# Tuning a minibinder against a DUF3568 family protein

The target was a DUF3568 family protein from Verrucomicrobiota.

Target sequence: MKNIRSTLLTSLSLASLAFGLSGCSTVALDESGDKSAVYQLNEFRMVLNTTAPVAFAATQKAFREYDLFETKSELNTYDGELYARSRTDDKVFVSVSEMNSKQTLLRIRWSTTGDKKNSRALYDLIERNLR

Starting binder: HSEEEEEEEIIEIMFQAMLKMNNEVFEHEVSEEALELMKEAIEEMEEVMEEIAEEDPEFEDYAEGFEMQADNLLKNIEEAEAAQ

Computed backbone of the complex, before any changes:
Amino acid sequence: MKNIRSTLLTSLSLASLAFGLSGCSTVALDESGDKSAVYQLNEFRMVLNTTAPVAFAATQKAFREYDLFETKSELNTYDGELYARSRTDDKVFVSVSEMNSKQTLLRIRWSTTGDKKNSRALYDLIERNLR
Amino acid sequence: HSEEEEEEEIIEIMFQAMLKMNNEVFEHEVSEEALELMKEAIEEMEEVMEEIAEEDPEFEDYAEGFEMQADNLLKNIEEAEAAQ
């Protein structure tokens, strides 16, 4: 299309105006954003409308449904991490981190090749288990 | 190269903006005017992601996930509008 940068500037300007109306103005990129971009190539990310403990439990159930063998997990009040292995011995990592009182950021990383097909399938099971 | 790094940076910028919009919708009482601006911003971001994926096929999987995230955020915004 015409100009990705012009369209991006338009979208960020609209977002900034919306944030100004809400009284929150922290729109500027922080440095962690650049580091997150590197991991995005190998990571599936999705915002869930639930808490970390609930997403964590849904993930454990999804592991069993997807025939993944949980090897390690840790749940804290506002975040959790889970590790599993597939039948083909791939390492699977899932992180749940609360963003706010009602939403949690889900991150799925399938090791070695960053298998987005499997990550999306696992996400679908997790989301189904949140009903 | 630097073009690929720039596209990755653009995608991350948009993702972070959507995370902030999610926070605003759930943490604050957001006016109908602000919600409309958010929807317009998201639509423009979806257009940017589509253009990136058309130009560089390696980002097609990202575009698919981005659209899912954007659709979920739009649903949250529409629910907030209905609650007013």

All structures and binding outcomes below were computed predictions, not measurements.

## 1. Val48Gln

Val48, in the binder's second helix, rested against target Thr7 and Leu8. The binder bearing Val48Gln was predicted to underperform the parent, here the starting design. Glutamine touched target Ile4 and Thr7 but left Leu8, while binder Glu51 lost Ile4. The rearranged packing may have been a poorer fit.

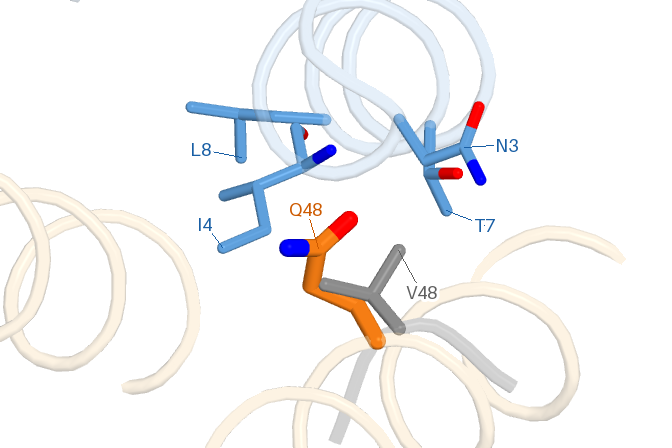
Val48Gln near target Ile4, Thr7 and Leu8, with the old side chain gray, the new one orange and target residues blue. Here and below, any dashes link polar atoms that lie close in one sampled model; the discussion ignores those that don't recur across predictions.

## 2. Met14Gln

Met14, in the binder's first helix, also lay against target Leu8. Here Met14Gln lowered predicted binding. The glutamine could not be placed reliably, but a polar amide was plausibly a worse partner for leucine than methionine was.

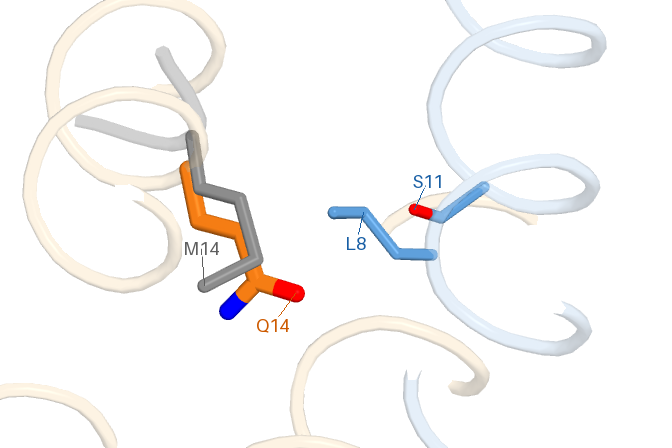
Met14Gln beside target Leu8 and Ser11.

## 3. Ser31Arg, Glu40Gln and Ile52Gln

Binder loop residue Ser31 had no consistent partner, while Glu40 and Ile52 in helix 2 grazed target Leu14 and Ile4, respectively. The computed verdict on these mutations was destabilizing for binding.

Both glutamines settled against those same partners, and Arg31 brushed target Leu21. However, binder Glu27 lost its hydrogen bond to the target's Ser101 backbone, and binder Glu44 left target Thr7 and Thr10. Those losses may have outweighed the gains, though no single mutation could be blamed.

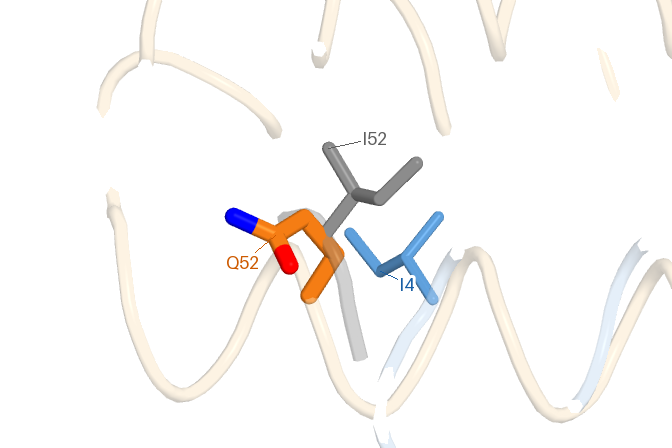
Ile52Gln beside target Ile4.

## 4. Gln69Met

Gln69, in the binder's third helix, contacted target Met46 and Val47 and hydrogen-bonded to the Val47 backbone. With Gln69Met, modelled binding dropped. Methionine kept the packing but lacked the amide that had made the bond, suggesting that this site needed a polar group. Binder Tyr62 also lost its bond to the target's Leu41 backbone.

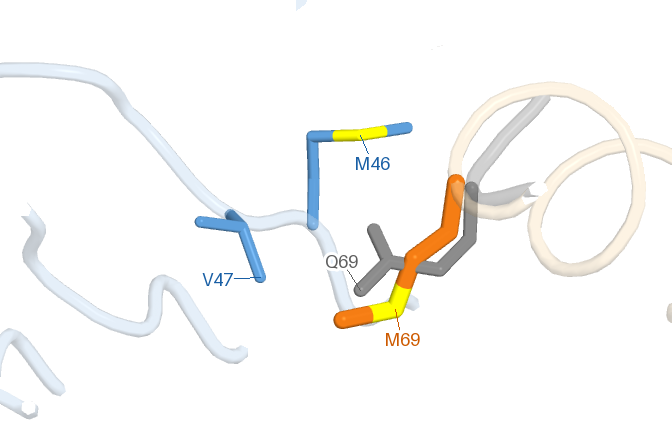
Gln69Met with target Met46 and Val47.

## 5. Ile13Val, Glu47Arg and Asp61Leu

These mutations spanned all three binder helices. Ile13 sat against target Leu12 and Leu29, Glu47 skimmed target Thr7, and Asp61 met target Lys116. When all three were changed, predicted affinity fell sharply.

The new residues' positions were uncertain. Trimming a hydrophobic side chain or removing a negative charge near lysine could have hurt, but the trial did not separate the causes.

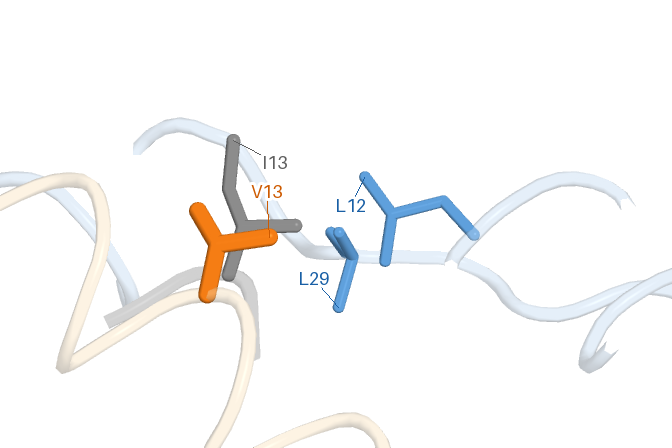
Ile13Val near target Leu12 and Leu29.

## 6. Glu8Leu, Ala17Ser and Phe26Gln

Along binder helix 1, Glu8 touched target Leu41, Ala17 grazed target Leu12 and Phe19, and Phe26 leaned on target Lys102 and Gln103. The predicted outcome, compared with the parent, was a loss.

Binder positions 8 and 17 kept their partners, but Gln26 retained only target Gln103. Binder Gln69 also lost its packing and hydrogen bond with target Val47, whose backbone bonded to binder Asn72 instead. Either change might have contributed.

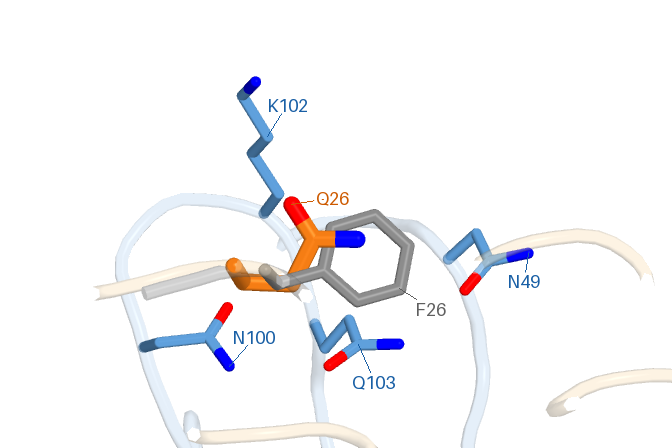
Phe26Gln among target Asn49, Asn100, Lys102 and Gln103.

## 7. Asn22Trp, Phe26His and Gln69Val

In binder helix 1, Asn22 hydrogen-bonded to target Gln103, which Phe26 also touched. In helix 3, Gln69 bonded to the target's Val47 backbone. The binder bearing all three mutations was predicted to underperform the parent by a wide margin.

No reliable placement emerged for the replacements. Valine cannot make side-chain hydrogen bonds and tryptophan is far bulkier than asparagine, so several causes were plausible.

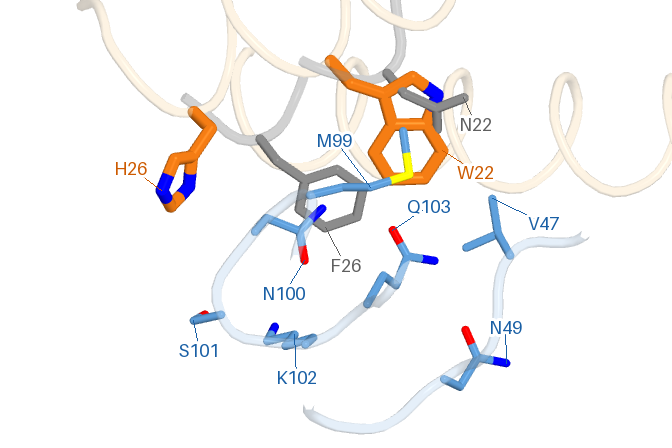
Asn22Trp and Phe26His near target Val47, Asn49 and Met99 through Gln103.

## 8. Phe26Leu

This time binder Phe26, the neighbor of target Lys102 and Gln103, was changed alone. Here Phe26Leu greatly lowered computed binding. Leucine's contacts could not be established, but hydrophobicity alone was apparently insufficient. A broad, flat ring may have suited those long target side chains better.

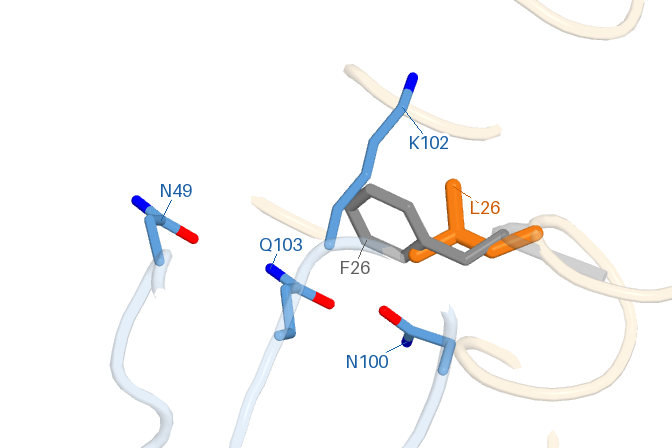
Phe26Leu with target Asn49, Asn100, Lys102 and Gln103.

## 9. Gln69Asn

This mutation removed one carbon from binder Gln69, which lay against target Met46 and Val47 and bonded to the latter's backbone. The modelled verdict was strongly stabilizing for binding, and the variant became the parent.

Asn69 stayed against target Met46 and hydrogen-bonded to the backbones of both Arg45 and Val47. The shorter side chain probably held its amide at a better distance from this strand. Elsewhere, binder Phe15 gained target Leu105, and binder Met21 gained target Ala15.

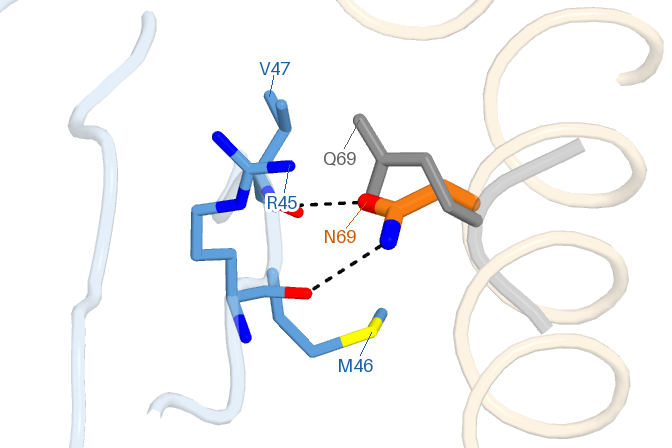
Gln69Asn alongside target Arg45, Met46 and Val47.

## 10. Lys20Ile

In the new parent, Lys20 of helix 1 touched target Phe19 and Cys24. Given Lys20Ile, predicted binding stayed about level, and the mutation was not kept. Isoleucine found no lasting partner, and some nearby helix 1 packing disappeared, suggesting that the lysine's contacts were dispensable.

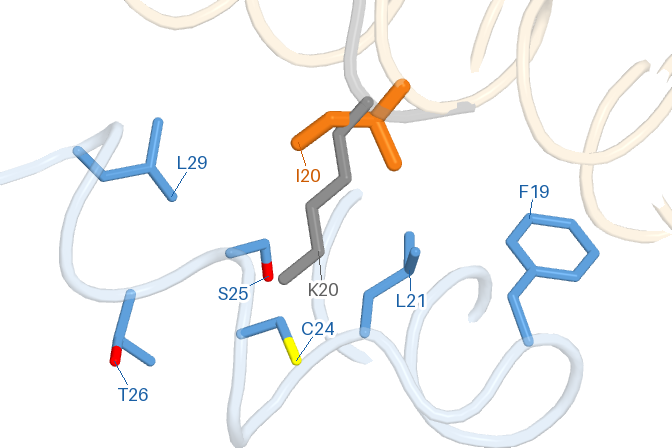
Lys20Ile near target Phe19, Cys24 and Thr26.

## 11. Val48Glu

Binder Val48 still rested on target Thr7 and Leu8. When Val48Glu was made, expected affinity was roughly preserved, and the parent stayed.

Glutamate only skimmed target Arg5, while binder Tyr62 regained target Lys116. Valine's packing therefore seemed inessential here. The contacts did not clearly explain why glutamine had fared worse, and the two trials had different parents.

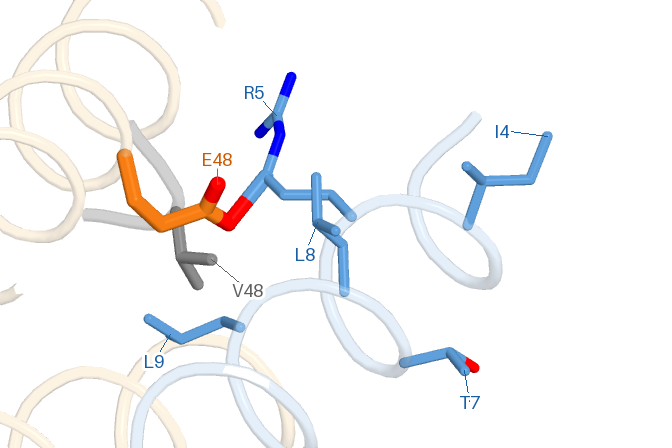
Val48Glu near target Arg5, Thr7 and Leu8.

## 12. Lys20Val, Leu37Val and Glu44Asn

Binder Lys20 met target Phe19 and Cys24. In binder helix 2, Leu37 lay on target Leu17 and Ala18, and Glu44 on target Thr7, Thr10 and Ser11. Against the parent, the computed outcome was a wash, and nothing was carried forward.

Val20 contacted target Phe19 and Val27, Val37 shifted to target Leu14, and Asn44 only just reached target Thr10 and Ser11. This region seemed to accommodate shorter side chains.

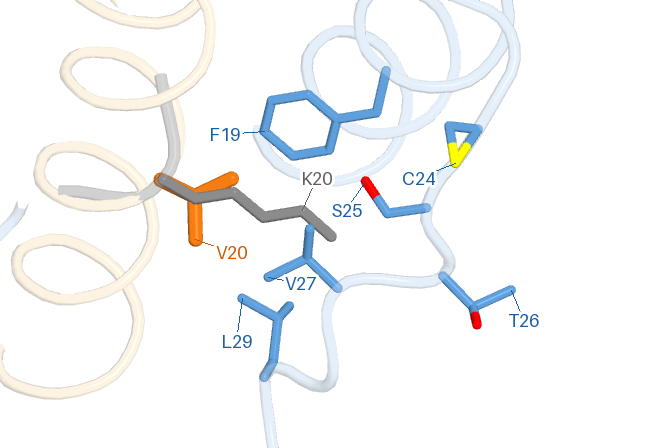
Lys20Val with target Phe19, Cys24 and Val27.

## 13. Leu19Met, Ile42Val and Glu44Gln

Leu19 in binder helix 1 nestled against target Met99 and Leu105. In helix 2, Ile42 had no regular target partner, and Glu44 lay along target Thr7, Thr10 and Ser11. The binder bearing these mutations was predicted to perform like the parent, which was retained.

Met19 and Gln44 kept their predecessors' partners, and Val42 remained unengaged, as might be expected of conservative swaps.

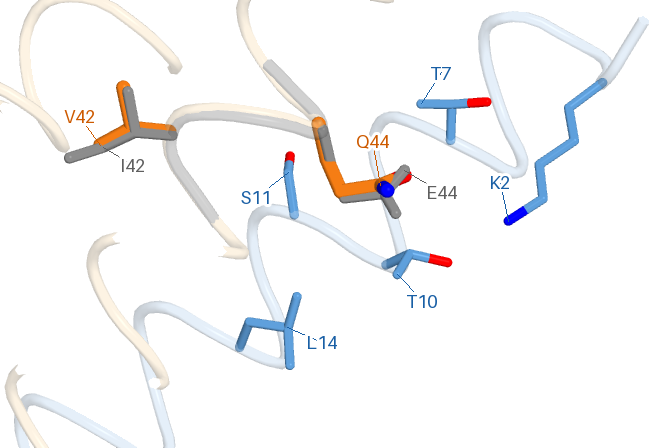
Glu44Gln and Ile42Val with target Thr7, Thr10, Ser11 and Leu14.

## 14. Ala17Thr, Glu44Gln and Gly65Met

Binder Ala17 lightly touched target Phe19, and Glu44 met target Thr7, Thr10 and Ser11. Gly65, in binder helix 3, scarcely reached target Phe44 and Met46. Here the mutations raised predicted binding, and all three passed into the new parent.

Thr17 made fuller contact with target Phe19, Met65 lay against target Phe44 and Arg45, and Gln44 kept the same partners. Filling spare room at positions 17 and 65 was a plausible explanation, especially as Glu44Gln had appeared in a neutral combination, but none was tested alone.

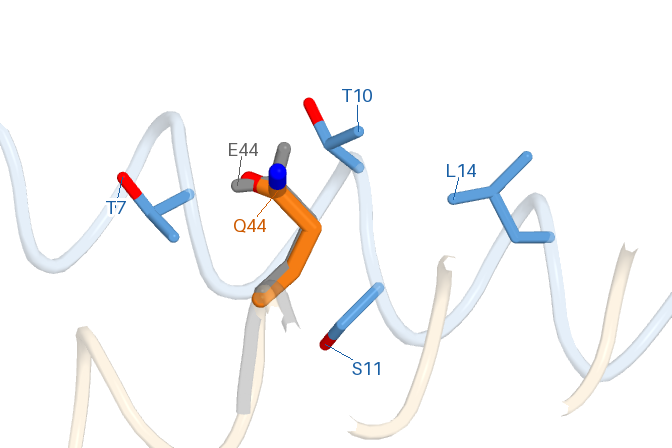
Glu44Gln beside target Thr7, Thr10, Ser11 and Leu14.

## 15. Leu19Ala, Glu47Ala and Asn69Gly

On the binder, Leu19 contacted target Met99 and Leu105, Glu47 brushed target Thr7, and Asn69 bonded to the target backbone at Arg45 and Val47. The predicted verdict on shrinking all three was strongly destabilizing for binding, so the parent stood.

The replacements made only glancing contacts. Losing the backbone bonds and leucine's packing probably hurt, and glycine may have loosened the helix. New salt bridges from binder Glu4 and Glu8 to target Lys116 did not compensate.

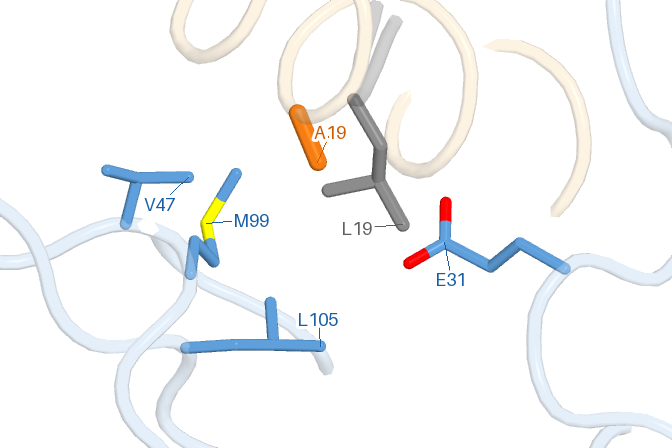
Leu19Ala near target Val47, Met99 and Leu105.

## 16. Glu24Ala

Glu24 in binder helix 1 touched target Phe19 and hydrogen-bonded to target Ser22. With Glu24Ala, modelled binding stayed about level, and the parent was kept. Alanine merely grazed target Cys24, and binder Glu27 lost its bond to the target's Ser101 backbone. Neither hydrogen bond appeared essential.

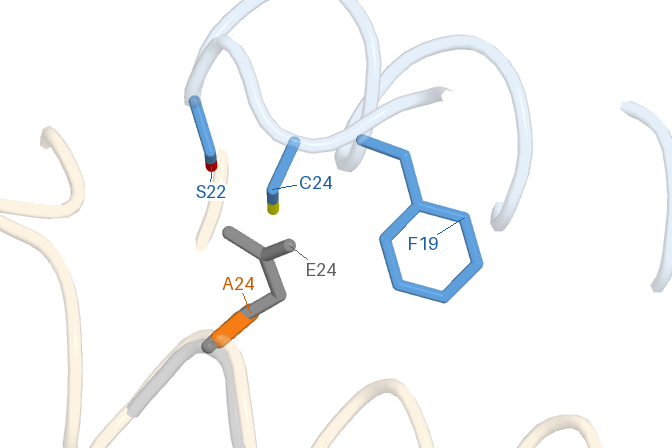
Glu24Ala with target Phe19, Ser22 and Cys24.

## What this target wants

The best design came from trial 14. It carried Ala17Thr, Glu44Gln, Gly65Met and Gln69Asn, had a confidently modelled interface, and was predicted to bind far better than the start.

Final binder: HSEEEEEEEIIEIMFQTMLKMNNEVFEHEVSEEALELMKEAIEQMEEVMEEIAEEDPEFEDYAEMFEMNADNLLKNIEEAEAAQ

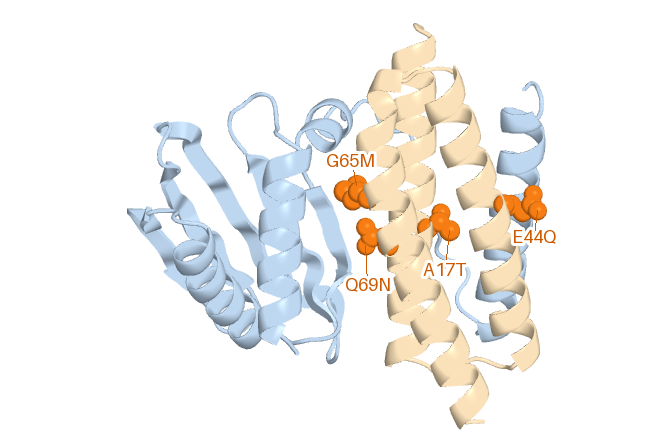
The final complex, with the target pale blue, the binder pale orange and side chains that differ from the start as orange spheres.

The predictions most clearly favored a short amide, asparagine, at binder position 69, bonding to the target backbone at Arg45 and Val47. Single mutations also supported keeping aromatic Phe26 against target Lys102 and Gln103, and hydrophobic Met14 against target Leu8.

Combined mutations gave less direct support for Met65 against target Phe44 and Arg45, Thr17 against target Phe19, and leucine or methionine at binder position 19 against target Met99 and Leu105. Binder positions 20, 24, 37 and 44 tolerated the replacements tried.

The predictions argued against glutamine at binder positions 14 and 48, leucine at 26 and methionine at 69. Every variant that gave up Phe26 or the amide at position 69 was predicted to bind worse than its parent.